The target is a glutaredoxin family protein from Bacillaceae.

Target sequence: MNIVVYSHSNCIYCNHQKQWMEENNIEFQEKDIKNDQESYMEFLKIKAPGTPFTIIKTKKTEHQIIGFNKEQLTKLLLQPNRMEQ

Starting nanobody (VHH), numbered sequentially along the chain: QVQLVESGGGVVQPGRSLRLSCAASGSISSIFVMGWYRQAPGKQRELVASILISNGNTNYADSVKGRFTISRDNSKNTMYLQMNSLKPEDTAVYYCYAFVARYYNPGFDLFEDYWGQGTQVTVSS

Backbone model:
Amino acid sequence: MNIVVYSHSNCIYCNHQKQWMEENNIEFQEKDIKNDQESYMEFLKIKAPGTPFTIIKTKKTEHQIIGFNKEQLTKLLLQPNRMEQ
Amino acid sequence: QVQLVESGGGVVQPGRSLRLSCAASGSISSIFVMGWYRQAPGKQRELVASILISNGNTNYADSVKGRFTISRDNSKNTMYLQMNSLKPEDTAVYYCYAFVARYYNPGFDLFEDYWGQGTQVTVSS
């Protein structure tokens, strides 16, 4: 499973999502669209409407999550293989 | 909101130069990227050059590398495209472009594309 988050430093919801992912021990690659030309160009090509924009790739599927959607991220990343600690 | 106004287009002979200008106004502090696109008759709009506002890094289409230069002035209100060694295949309408963050609730920051009205560049003998 591969997780990419397109973000920028002035994005309040990006910072909230990254903090939530770190607290739940979810590894991800951050792509900074403000300071990295390649990340900006990728963001344009995927036609994402805004940040945070999260792409979750498995062997069979790809999920694209618009915004910090905690409910959807929990469903995809913390269930059913997640035990409360 | 952001408004973009281009100028500097015209008719020139092959091998000559033109300098395009794009004046930006409005909520310019929210601009992440500025750039130039062009559209020739019957073709799709294509990226020519872009500049990241935060650090000044530039990107160019392969067809214009070494001939065109994108820049901004110190006030950062105006962007330029210096077009040297112009060829007939550079003939197109050139559009100023801005990629702008809108801090819009709920749950994420939106981005919007802003376009100028376009300026015609014609390279012909």

All structures and binding outcomes here are computed rather than measured.

## Variant 1

What do the binder mutations N57S in CDR2 and N105Q in CDR3 do to the starting design?

Result: Predicted affinity increases, making this the running best. The binder gains a reliable pose, which the start lacks. Its S57 only grazes target Q37 and its Q105 has no consistent partner, so these contacts hardly explain the gain.

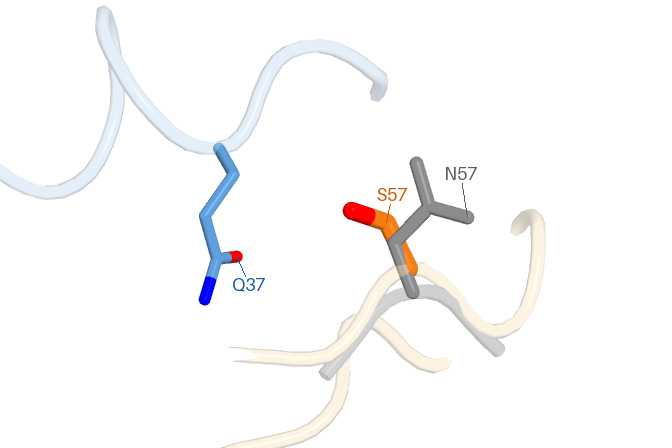
N57S near target Q37, with the old side chain gray, the new one orange and target residues blue. Only one of the repeated predictions is pictured each time, with dashes for its possible hydrogen bonds; the text goes by what most predictions agree on, which may be fewer bonds.

## Variant 2

How do S50P in CDR2 and Y97W in CDR3 fare?

Result: The pair is predicted to be damaging and is dropped. Binder S50 hydrogen-bonds to target Q37, and binder Y97 brushes target Y40 and L44; the variant has no dependable pose. Proline lacks serine's hydroxyl, a plausible cost, though tryptophan's bulk may also matter.

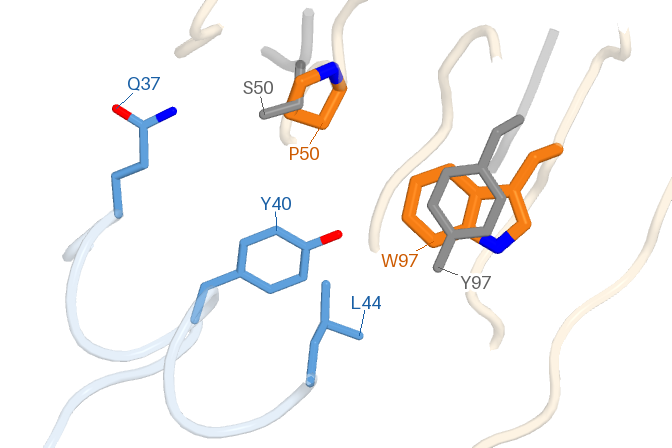
S50P and Y97W with target Q37, Y40 and L44.

## Variant 3

What follows from V33A in CDR1 with Q105P and F111M in CDR3?

Result: Predicted affinity is essentially unchanged, so the running best stays. Alanine, like valine, meets target Y40, while proline skims target Y13. Methionine keeps phenylalanine's contacts with target F43, G50 and T51 but loses H8 and I33. Possibly compensating, target P49 gains a backbone hydrogen bond with binder M111 and contact with binder F108.

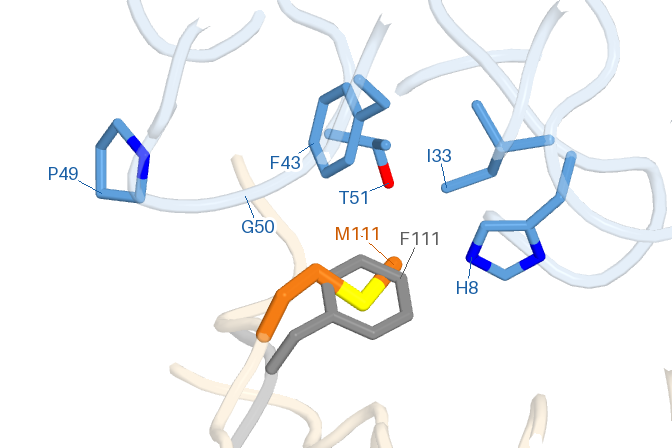
F111M among target H8, I33, F43 and P49–T51.

## Variant 4

What is the effect of V33L in CDR1 and G107W in CDR3?

Result: Predicted affinity decreases sharply, and neither is kept. Beforehand, binder V33 rests on target Y40 and binder G107 forms a backbone hydrogen bond with target F68; afterwards, the pose is uncertain. Such a close backbone approach may leave no room for tryptophan.

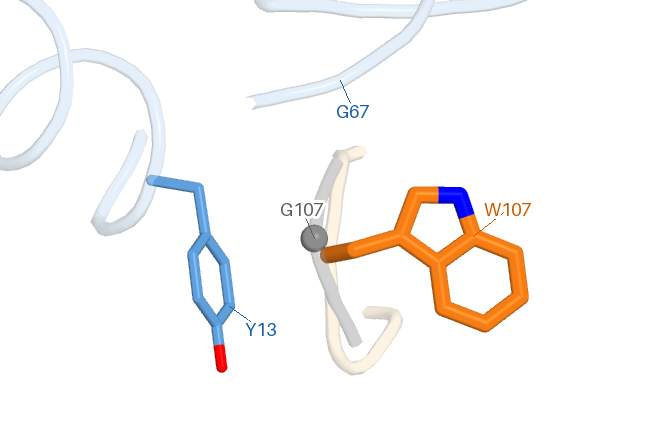
G107W beside target Y13 and G67.

## Variant 5

How does CDR3 take G107L with D109N?

Result: These mutations are predicted to be damaging and are discarded, with no reliable pose emerging. In the running best, binder D109 hydrogen-bonds to target H8, touches C11 and pairs backbones with T51. Losing its charge could matter, as could replacing the flexible glycine beside target F68.

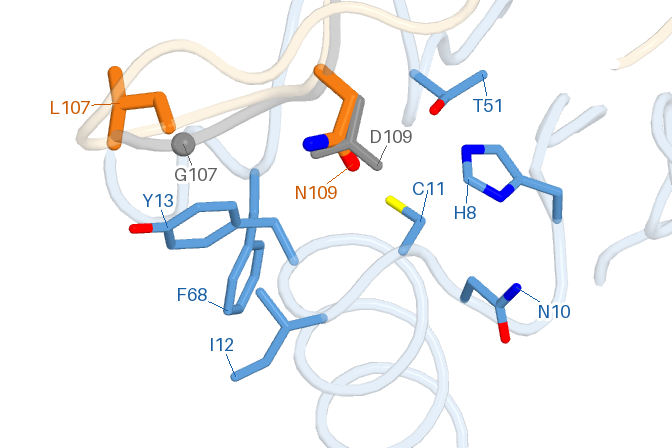
G107L and D109N near target H8, C11, T51 and F68.

## Variant 6

What happens with L52G in CDR2 and L110K in CDR3?

Result: A large decrease in predicted affinity rules them out, and the binder's placement becomes unclear. Binder L52 lies against target N35, D36, Q37 and Y40, whereas binder L110 only grazes target P49 and G50. Removing the well-packed leucine seems the likelier cause.

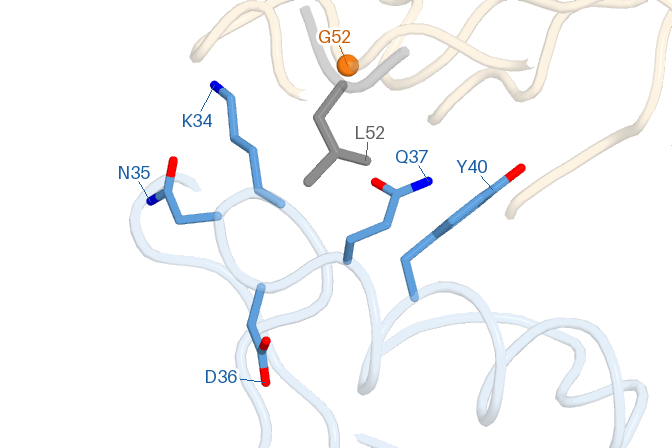
L52G against target K34–Q37 and Y40.

## Variant 7

What comes of F32N in CDR1 plus G107I in CDR3?

Result: The combination is predicted to be highly damaging and is set aside. No trustworthy pose remains. Asparagine removes the ring lying against target H8 and K34, while branched isoleucine may distort the backbone that bonds to target F68.

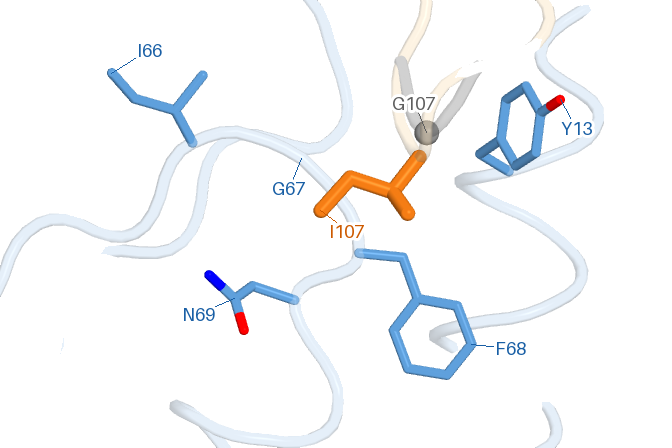
G107I near target Y13 and I66–N69.

## Variant 8

How do F32D in CDR1 and F108N in CDR3 compare with the running best?

Result: Predicted affinity decreases steeply, so both are left behind. Small polar groups replace two rings, one against target H8 and K34, the other against target G50, I66 and G67. The pose becomes uncertain, and either mutation could be responsible.

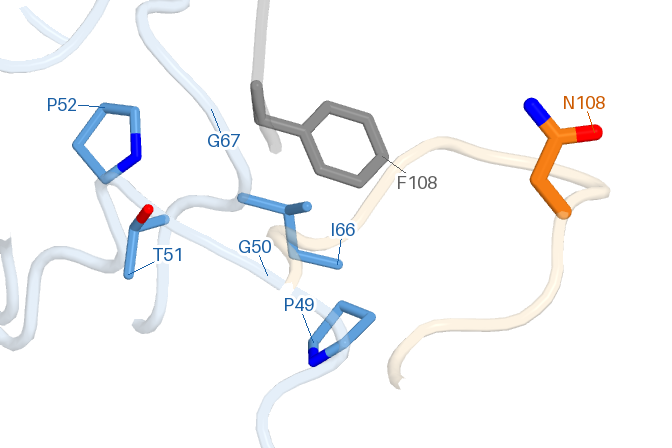
F108N, laid onto the earlier design's pose, with target G50, I66 and G67.

## Variant 9

What do Y104N and F108G, both in CDR3, bring?

Result: Predicted affinity increases greatly, giving a new running best. Binder Y104 has no stable partner, and its replacement just reaches target I12. Glycine trades packing against target G50, I66 and G67 for light contact with Y13, T51 and P52. Binder Y103 now meets target H8, suggesting that the loop settles differently.

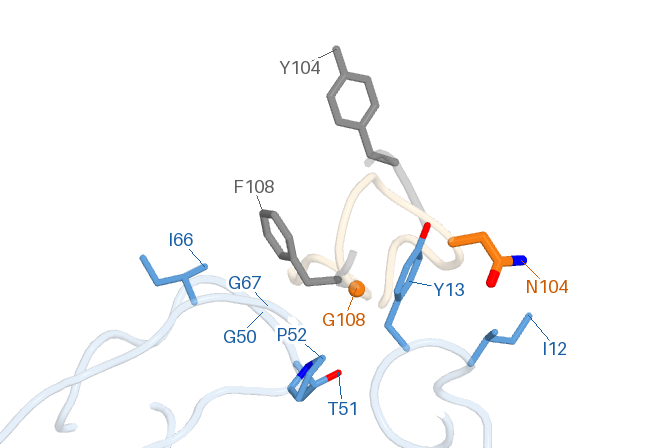
Y104N and F108G with target I12, Y13, G50–P52, I66 and G67.

## Variant 10

What if CDR3 now receives Y103T and F111L?

Result: The pair is predicted to be severely damaging and is not retained. Binder Y103 and F111 both contact target H8, and the latter also reaches target I33, F43, G50 and T51. The variant cannot be placed reliably; perhaps smaller side chains fail to cover this surface.

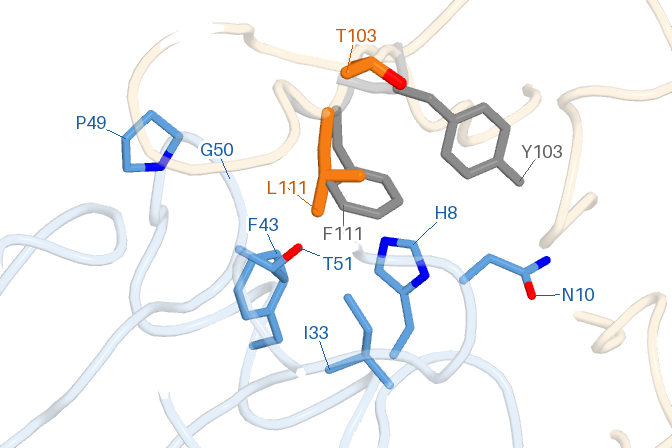
Y103T and F111L near target H8, I33, F43 and P49–T51.

## Variant 11

How do V33A in CDR1, N59R in CDR2 and Y103F in CDR3 perform?

Result: Together they are predicted to be advantageous, and all enter the running best. Alanine preserves contact with target Y40, and phenylalanine with target H8. The longer arginine lies against target Q37 and M41, which asparagine scarcely reaches. That may explain the gain, though no variant isolates it.

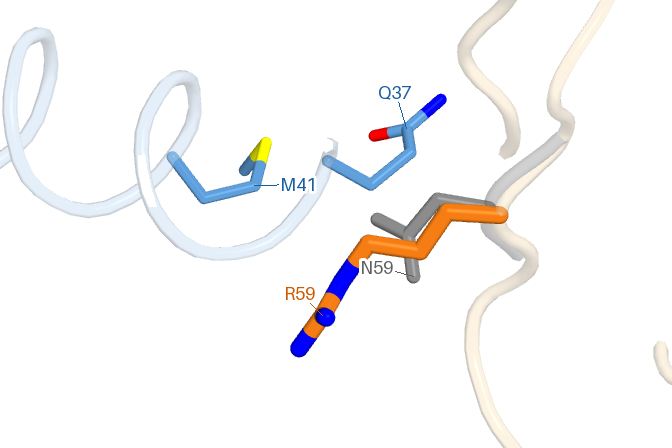
N59R alongside target Q37 and M41.

## Variant 12

What changes with S57Y in CDR2 and D109N in CDR3?

Result: Predicted affinity decreases greatly, and the running best stands. Both positions keep their contacts: tyrosine with target Q37, asparagine with target H8, C11 and T51. Binder F103 does lose target H8, but contacts alone hardly explain so large an effect. The lost charge or added bulk may contribute.

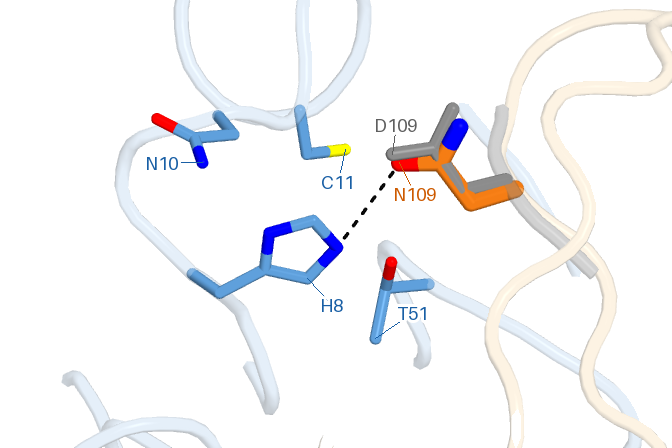
D109N with target H8, N10, C11 and T51.

## Variant 13

Where do T58N in CDR2 and F111R in CDR3 lead?

Result: Predicted affinity decreases, and neither is adopted. Binder position 58 still grazes target Q37. Arginine keeps the backbone bond to target P49, touches L44 and P49, and hydrogen-bonds to the A48 backbone. However, it abandons phenylalanine's partly hydrophobic patch, which probably suits a charge poorly, although binder F99 picks up target I33.

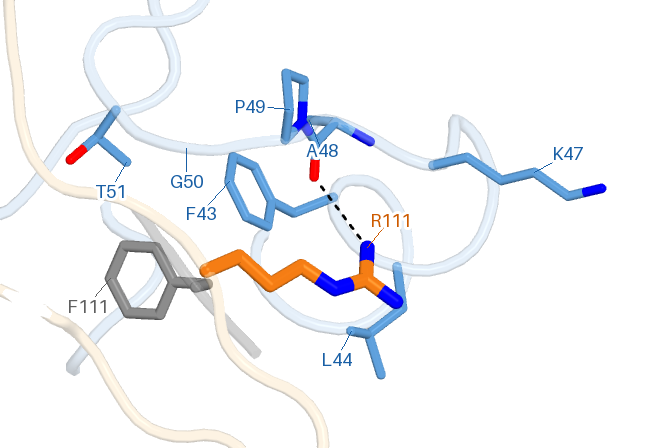
F111R near target F43, L44 and K47–T51.

## Variant 14

What about F32D in CDR1 with Q105D and F111M in CDR3?

Result: The set is predicted to be very damaging and is dropped, having no dependable pose. Binder Q105 only brushes target Y13, and F111M appears tolerated in variant 3, albeit in another background. Suspicion therefore falls on losing the binder F32 ring from target H8 and K34.

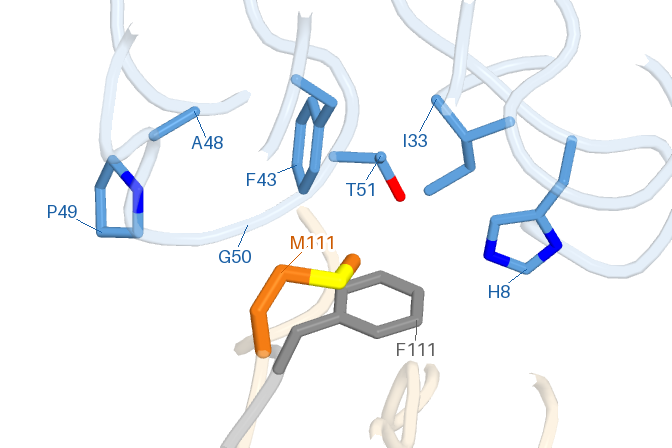
F111M beside target H8, I33, F43 and A48–T51.

## Variant 15

How does N55S in CDR2 combine with F99Y and L110F in CDR3?

Result: Predicted affinity decreases, so none carries forward. Tyrosine retains target Y40, F43 and L44, and the new phenylalanine settles against target P49, G50 and I66. Serine touches target N35 but loses asparagine's hydrogen bond to its backbone. Binder S54 also loses its bonds to target K34 and N35, and binder L52 leaves target D36. These CDR2 losses apparently outweigh the added packing, including binder F32 against target I33.

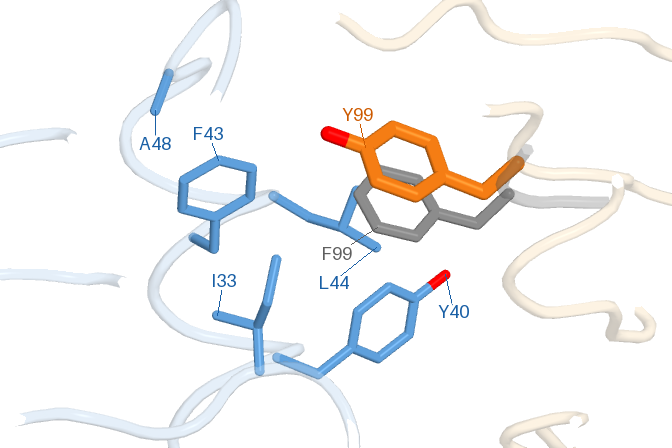
F99Y among target I33, Y40, F43, L44 and A48.

## Variant 16

What results from F32I in CDR1, S50D in CDR2 and G108R in CDR3?

Result: The trio is predicted to be strongly damaging and is discarded. Isoleucine keeps target K34 but loses H8, while aspartate still hydrogen-bonds to target Q37. Arginine exchanges glycine's light contacts for target I66, and binder F111 loses its backbone bond to target P49, suggesting a displaced CDR3.

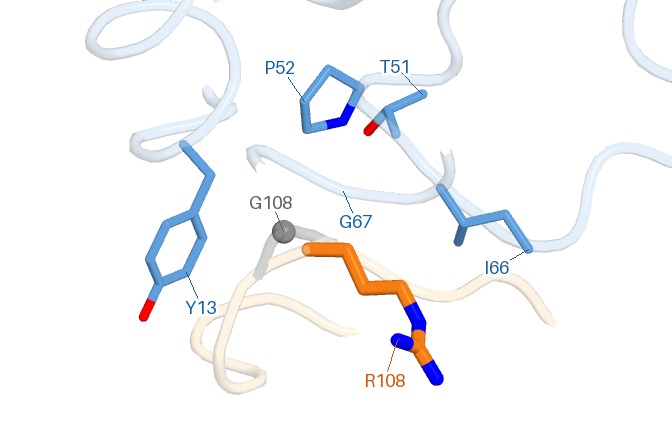
G108R near target Y13, T51, P52, I66 and G67.

## Variant 17

How do N55D and T58S in CDR2 fare with Y97R in CDR3?

Result: Predicted affinity decreases sharply, leaving the running best unchanged. Aspartate, lacking asparagine's side-chain donor, loses the hydrogen bond to the target N35 backbone. Serine, like threonine, skims target Q37. Arginine engages target L44 more closely than tyrosine does, but binder F111 loses target H8. Either lost contact may contribute.

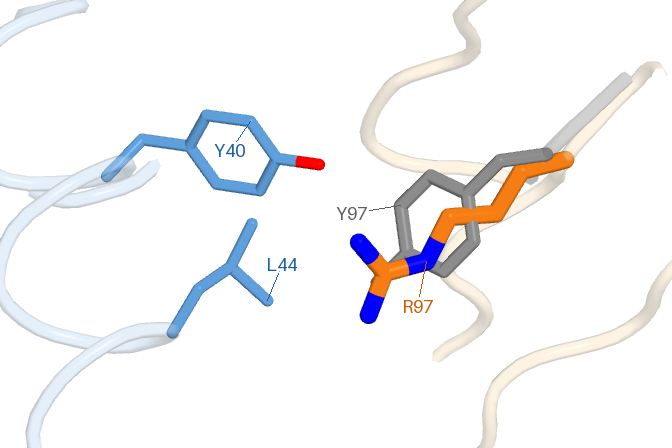
Y97R beside target Y40 and L44.

## What the target wants

The overall best is variant 11, carrying V33A, N57S, N59R, Y103F, Y104N, N105Q and F108G. It has a confidently modelled interface and far higher predicted affinity than the start.

Final sequence: QVQLVESGGGVVQPGRSLRLSCAASGSISSIFAMGWYRQAPGKQRELVASILISNGSTRYADSVKGRFTISRDNSKNTMYLQMNSLKPEDTAVYYCYAFVARFNQPGGDLFEDYWGQGTQVTVSS

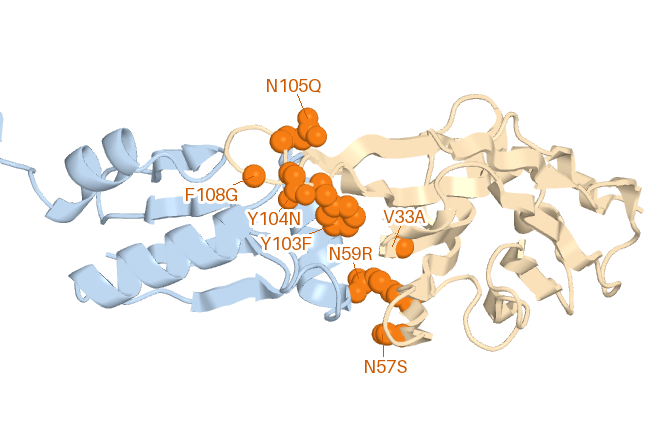
The final complex, with the target pale blue, the binder pale orange and side chains differing from the start as orange spheres.

The predictions favor aromatic rings at binder positions 32, 103 and 111 around target H8, with the last also covering target I33 and F43. Binder A33, framework L47, L52 and F99 supply nonpolar contacts along the target helix bearing Y40, M41 and L44, joined by the long side chain of binder R59.

They also favor small polar CDR2 residues (S50, S54, N55 and S57) hydrogen-bonding to target K34, N35 and Q37. In CDR3, binder G107, D109 and F111 pair backbones with target F68, T51 and P49, and the best design has glycine at 108.

Because every mutation comes with others, individual preferences remain inferences. With that caution, the predictions argue against bulk at binder position 107, non-aromatic residues at 32, removing the L52 side chain, replacing N55, neutralizing D109 or placing a charge at 111.